Student: The target is a STAS/SEC14 domain-containing protein from Myxococcaceae: MAQSGEWVVGNHQLRFESPDILWTRVRGWITAEDAPRWVDILREVTSRGPVYCVVEMVPMEGFPYPRLSQEARQYLARNSSSDWFRGMVYVGGGLLQKITAKGVTMAMLLSGKKRFDVEFVDSVEAARKWIDRNRATPPR

The starting binder is an antibody Fv: VH: QVQLVQSGAEVKKPGASVKVSCKAFGYTFTDYLLHWVRQAPGQGLEWVGWINPKSGKTNYAQKFQGRVTMTRDTSISTAYMELSRLRSDDTAVYYCARFVPYTENLDIWGQGTMVTVSS VL: DIQMTQSPSSVSASVGDRVTIACRASESIDLFLNWYQQRPGKAPQLLIYAASFLQSGVPSRFSGSGSGTDFTLTINSLQPEDFATYYCQQWDEYPVTFGGGTKLEIK

Which part of the target are we looking at?

Tutor: The site combines loop residues W29, E61 through R67, G93 and G94 with helical residues Q70, R73 and L95 through T100. Every structure and binding effect here is computed, not measured. Numbering runs sequentially along each chain. Each round is compared with the baseline, the best design so far.

Student: What does light-chain F53->T do?

Tutor: F53 sits in CDR-L2, and its contacts are unknown because the starting design has no reliable pose. The variant is predicted to bind more weakly. It cannot be placed reliably either, so contacts offer no explanation. The start remains the baseline.

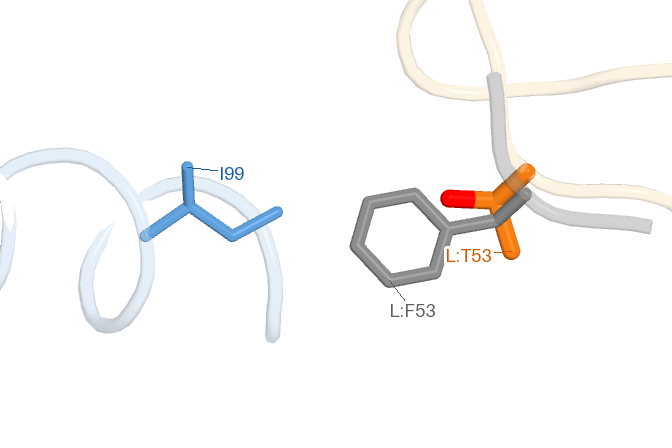
Light-chain F53->T near target I99, with the old side chain gray, the new one orange and target residues blue. Here and below, any dashes link polar atoms that lie close in one sampled model; the text counts only contacts that most of the models share.

Student: And light-chain A50->E with E93->I?

Tutor: These lie in CDR-L2 and CDR-L3, again with unknown partners. The calculation disfavors the pair, and both are dropped. The pose stays uncertain, and neither edit can be singled out.

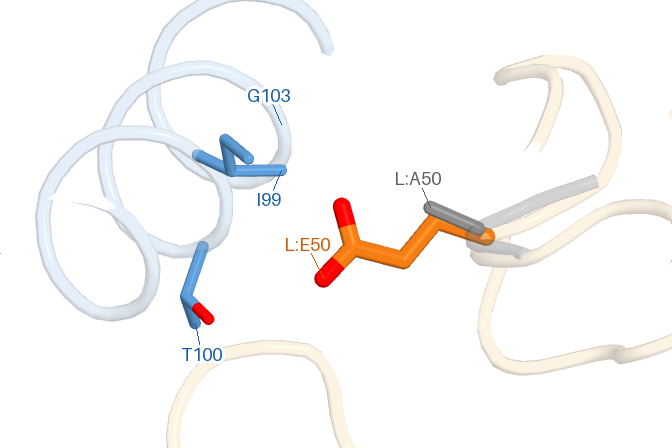
Light-chain A50->E near target I99, T100 and G103, with the old binder laid onto the new pose.

Student: What about heavy-chain L33->Y with light-chain F32->Y?

Tutor: The old residues, in CDR-H1 and CDR-L1, have no contacts we can trust. Predicted binding is improved, and this becomes the baseline. A clear pose emerges: heavy-chain Y33 hydrogen-bonds to target E61 and the backbone of G62, while light-chain Y32 rests against target R67 and L96. Tyrosine offers both a ring and a hydroxyl, which plausibly suits this mixed polar and nonpolar surface, though the two edits' contributions cannot be separated.

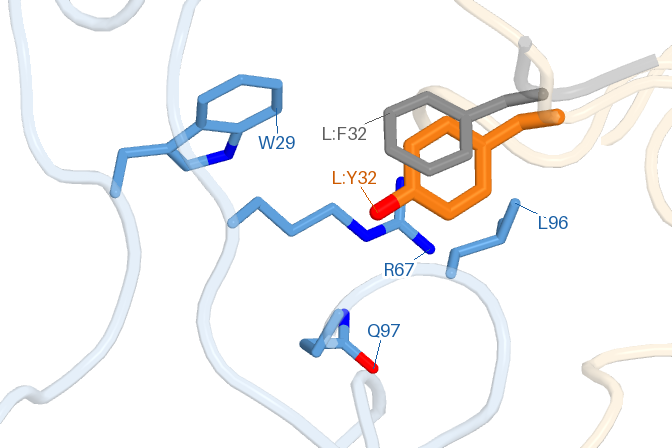
Light-chain F32->Y with target W29, R67, L96 and Q97.

Student: How about heavy-chain Y33->N with light-chain D92->L?

Tutor: Y33 makes those two hydrogen bonds. D92, in CDR-L3, holds target R67 through a salt bridge and a backbone hydrogen bond. The pair is expected to enhance affinity, and both edits carry forward. Light-chain L92 keeps the backbone bond and packs against target W29. Heavy-chain N33 has no lasting contact, and heavy-chain N52 loses its hydrogen bond to target E61. Covering the tryptophan with leucine may outweigh these polar losses, but neither edit appears alone.

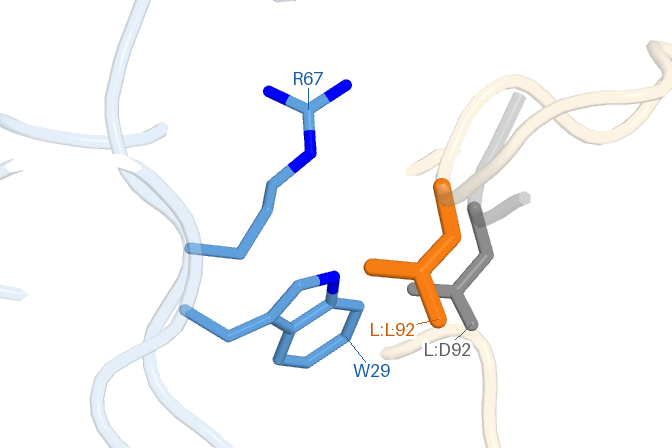
Light-chain D92->L with target W29 and R67.

Student: What happens with heavy-chain Y102->F and light-chain F53->H?

Tutor: Y102, in CDR-H3, lies against target G94 and L95, with a backbone-to-backbone hydrogen bond to L95. F53 touches target L95 and I99. Predicted binding is reduced, so the baseline stands. F102 keeps the tyrosine's contacts, and heavy-chain N52 regains its bond to target E61, but H53 reaches only L95. A smaller, more polar ring may cover that hydrophobic patch less well, and the missing tyrosine hydroxyl could also matter.

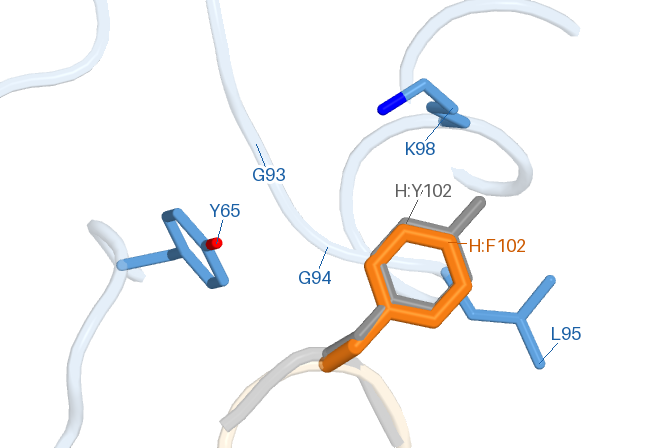
Heavy-chain Y102->F with target Y65, G93, G94, L95 and K98.

Student: And heavy-chain E104->F?

Tutor: This CDR-H3 glutamate touches target P64 and forms a salt bridge with R67. The variant is predicted to bind far more weakly and is set aside. It has no dependable pose. Phenylalanine cannot balance arginine's charge, so the salt bridge is probably an anchor.

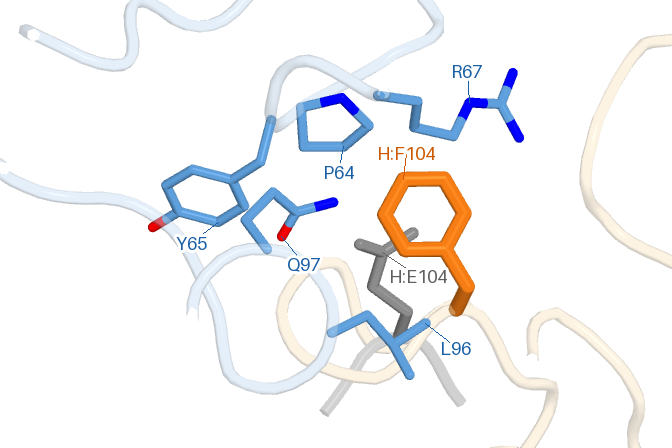
Heavy-chain E104->F with target P64, Y65, R67, L96 and Q97.

Student: What does light-chain Y32->L do?

Tutor: In the baseline, Y32 packs against target R67 and L96 and also hydrogen-bonds to Q97. The calculation strongly disfavors leucine, so tyrosine stays. The binder's placement becomes uncertain. Leucine is hydrophobic but has neither the flat ring nor the hydroxyl, and losing either could be responsible.

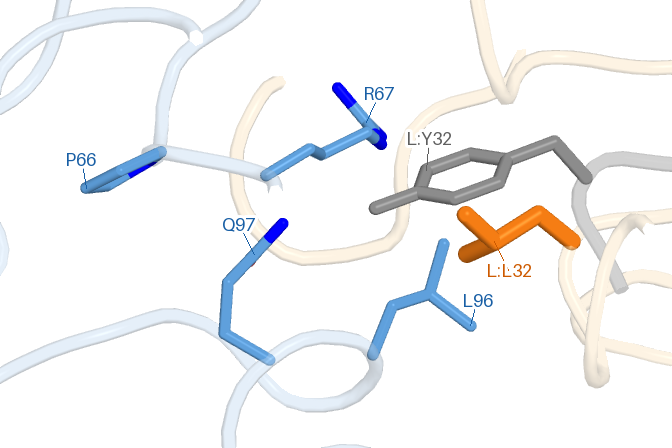
Light-chain Y32->L with target P66, R67, L96 and Q97.

Student: How does the round with heavy-chain F99->L and P101->R go?

Tutor: Both old residues sit in CDR-H3, against target P64. The pair is expected to reduce affinity and is not kept. L99 and R101 still touch P64, so the contacts do not explain it. Perhaps an aromatic ring fits the target's proline better, or the binder's own proline holds its loop in shape.

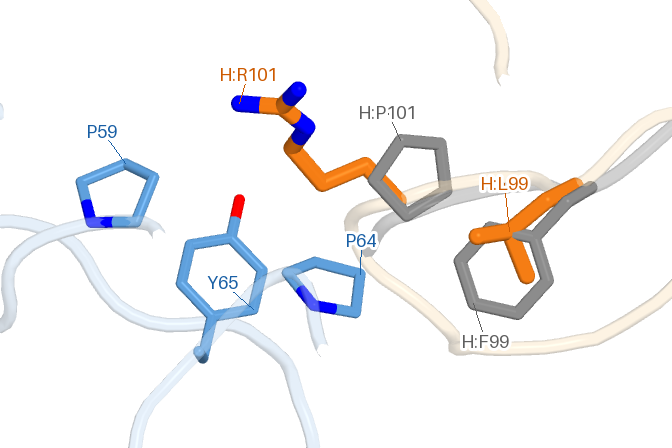
Heavy-chain F99->L and P101->R with target P59, P64 and Y65.

Student: What about heavy-chain Y102->W?

Tutor: Y102 has its packing against target G94 and L95, plus the backbone bond. With tryptophan, predicted binding is reduced, and the baseline holds. W102 keeps the backbone bond but loses the packing, suggesting that the larger ring fits poorly here.

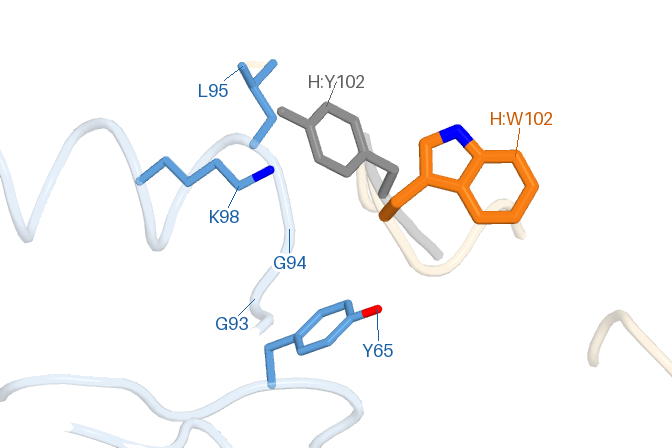
Heavy-chain Y102->W with target Y65, G93, G94, L95 and K98.

Student: And light-chain W91->Q?

Tutor: W91, in CDR-L3, hydrogen-bonds to target R67 through its backbone. The variant is predicted to bind more tightly and becomes the baseline. Q91 makes the same bond, so its contacts leave the gain unexplained. A smaller, polar side chain may be easier to accommodate near the arginine.

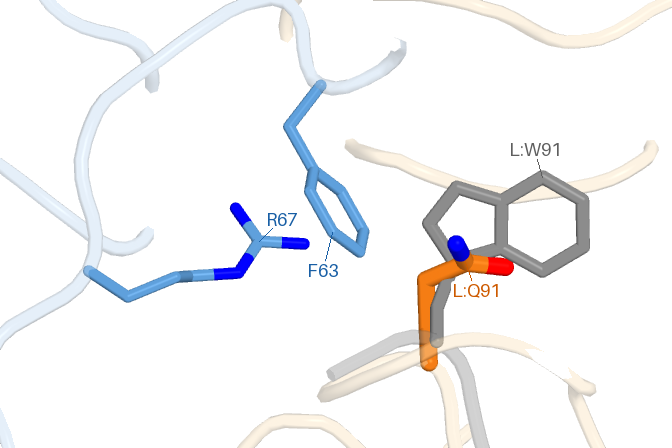
Light-chain W91->Q with target F63 and R67.

Student: What comes of heavy-chain E104->M with light-chain Y49->W?

Tutor: E104 now hydrogen-bonds to target Q97, besides touching P64 and pairing with R67. Y49, a framework residue, leans on target L95. Predicted binding is greatly reduced, and neither edit is kept. No trustworthy pose remains. Methionine, like phenylalanine earlier, removes the negative charge, which is a likely shared cause, although the bulkier W49 may contribute.

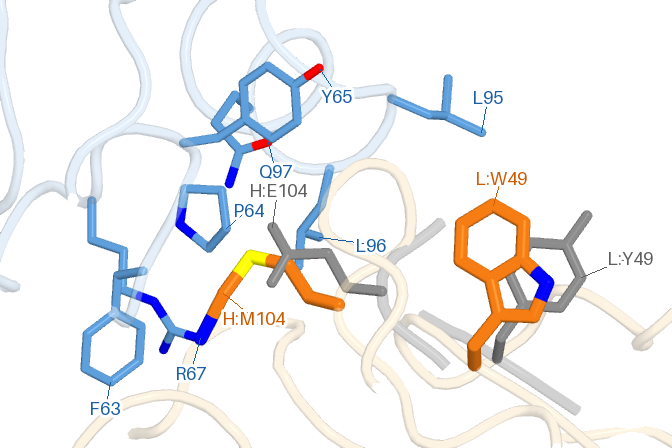
Heavy-chain E104->M and light-chain Y49->W with target residues including P64, R67, L95 and Q97.

Student: How about light-chain D30->L with F53->W?

Tutor: D30, in CDR-L1, forms a salt bridge with target R73, while F53 covers target L95 and I99. The pair is disfavored by the calculation, leaving the baseline as it is. L30 touches target Q70 instead, and W53 keeps both hydrophobic partners. The lost salt bridge seems the likelier cause, but this round does not isolate it.

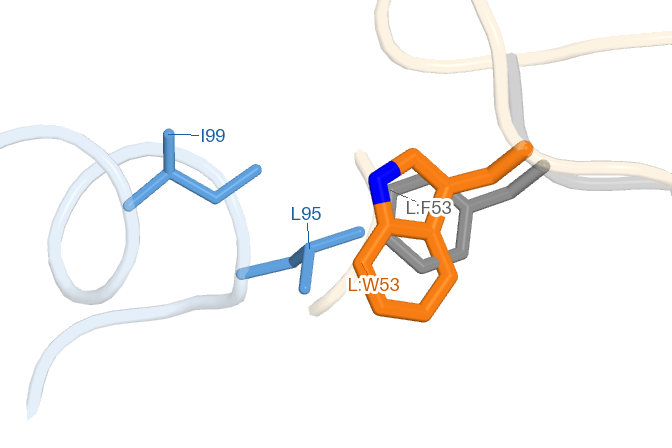
Light-chain F53->W with target L95 and I99.

Student: What does heavy-chain Y102->F do by itself?

Tutor: Y102 still meets target G94 and L95 and bonds to the L95 backbone. The edit is expected to reduce affinity, so it is dropped. F102 preserves all those contacts, which therefore give no reason. The hydroxyl may help through solvation or loop shape. This also means the earlier paired result cannot simply be blamed on light-chain H53.

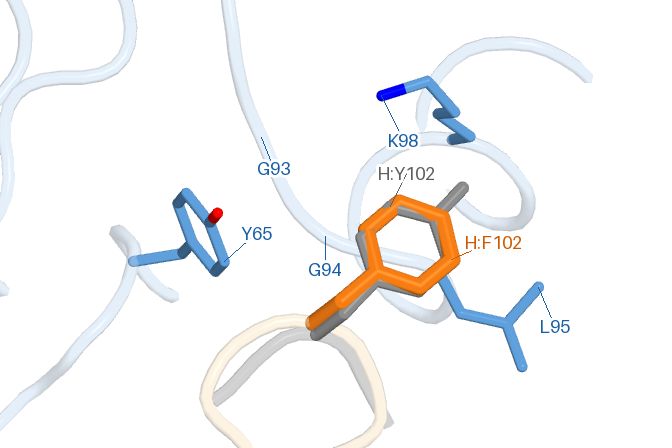
Heavy-chain Y102->F with target Y65, G93, G94, L95 and K98.

Student: And light-chain D30->M with Y32->Q?

Tutor: D30 pairs with target R73, and Y32 engages target R67, L96 and Q97. This variant is predicted to bind much more weakly and is discarded. Its pose is unresolved. Glutamine can hydrogen-bond but, like leucine, lacks a ring. That fits a need for aromatic packing at light-chain position 32, though losing the D30 charge may add to the effect.

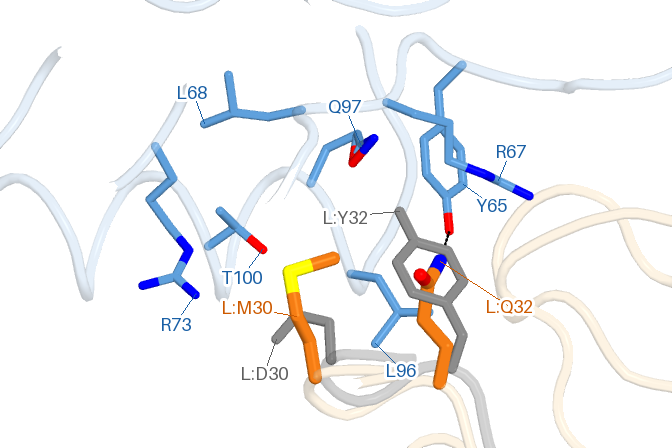
Light-chain D30->M and Y32->Q with target residues including R67, R73, L96 and Q97.

Student: Which variant ranks highest overall?

Tutor: The one carrying heavy-chain L33->N and light-chain F32->Y, W91->Q and D92->L. It has a confidently modelled interface and is predicted to bind far more tightly than the start.

Its sequence is: VH: QVQLVQSGAEVKKPGASVKVSCKAFGYTFTDYNLHWVRQAPGQGLEWVGWINPKSGKTNYAQKFQGRVTMTRDTSISTAYMELSRLRSDDTAVYYCARFVPYTENLDIWGQGTMVTVSS VL: DIQMTQSPSSVSASVGDRVTIACRASESIDLYLNWYQQRPGKAPQLLIYAASFLQSGVPSRFSGSGSGTDFTLTINSLQPEDFATYYCQQQLEYPVTFGGGTKLEIK

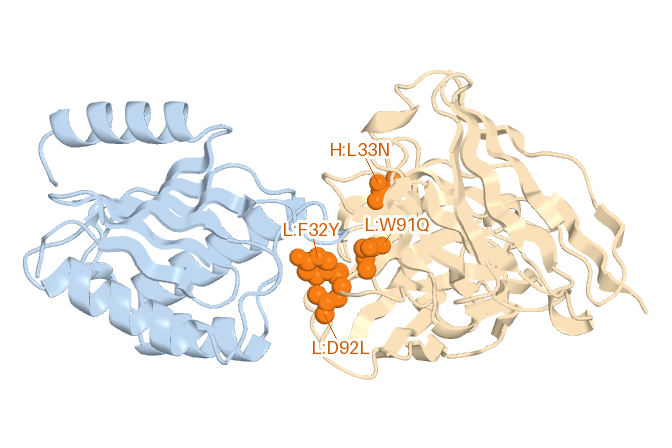
The whole final complex, with the target pale blue, the binder pale orange and side chains that differ from the start as orange spheres.

Student: So what does this target want from a binder?

Tutor: Most clearly, the predictions favor surrounding target R67 and Q97 with a glutamate at heavy-chain 104 and a tyrosine at light-chain 32. Light-chain 91 and 92 add backbone bonds to R67. Glutamine is preferred to tryptophan at 91, and leucine at 92, favored as part of a pair, reaches target W29.

Around target L95, L96 and I99, the favored design presents largely nonpolar side chains: light-chain Y49, A50 and F53, and heavy-chain Y102, where tyrosine outranks both phenylalanine and tryptophan. Along the target's G62 to P64 loop, it places the rings of heavy-chain W50, F99 and P101 and light-chain Y94, although W50 and Y94 are never varied. An acid at light-chain 30, facing target R73, also looks useful, on the evidence of paired edits only.

Above all, the predictions argue against removing the charge at heavy-chain 104 or the ring at light-chain 32, and against assuming that a larger or more hydrophobic side chain will fit better.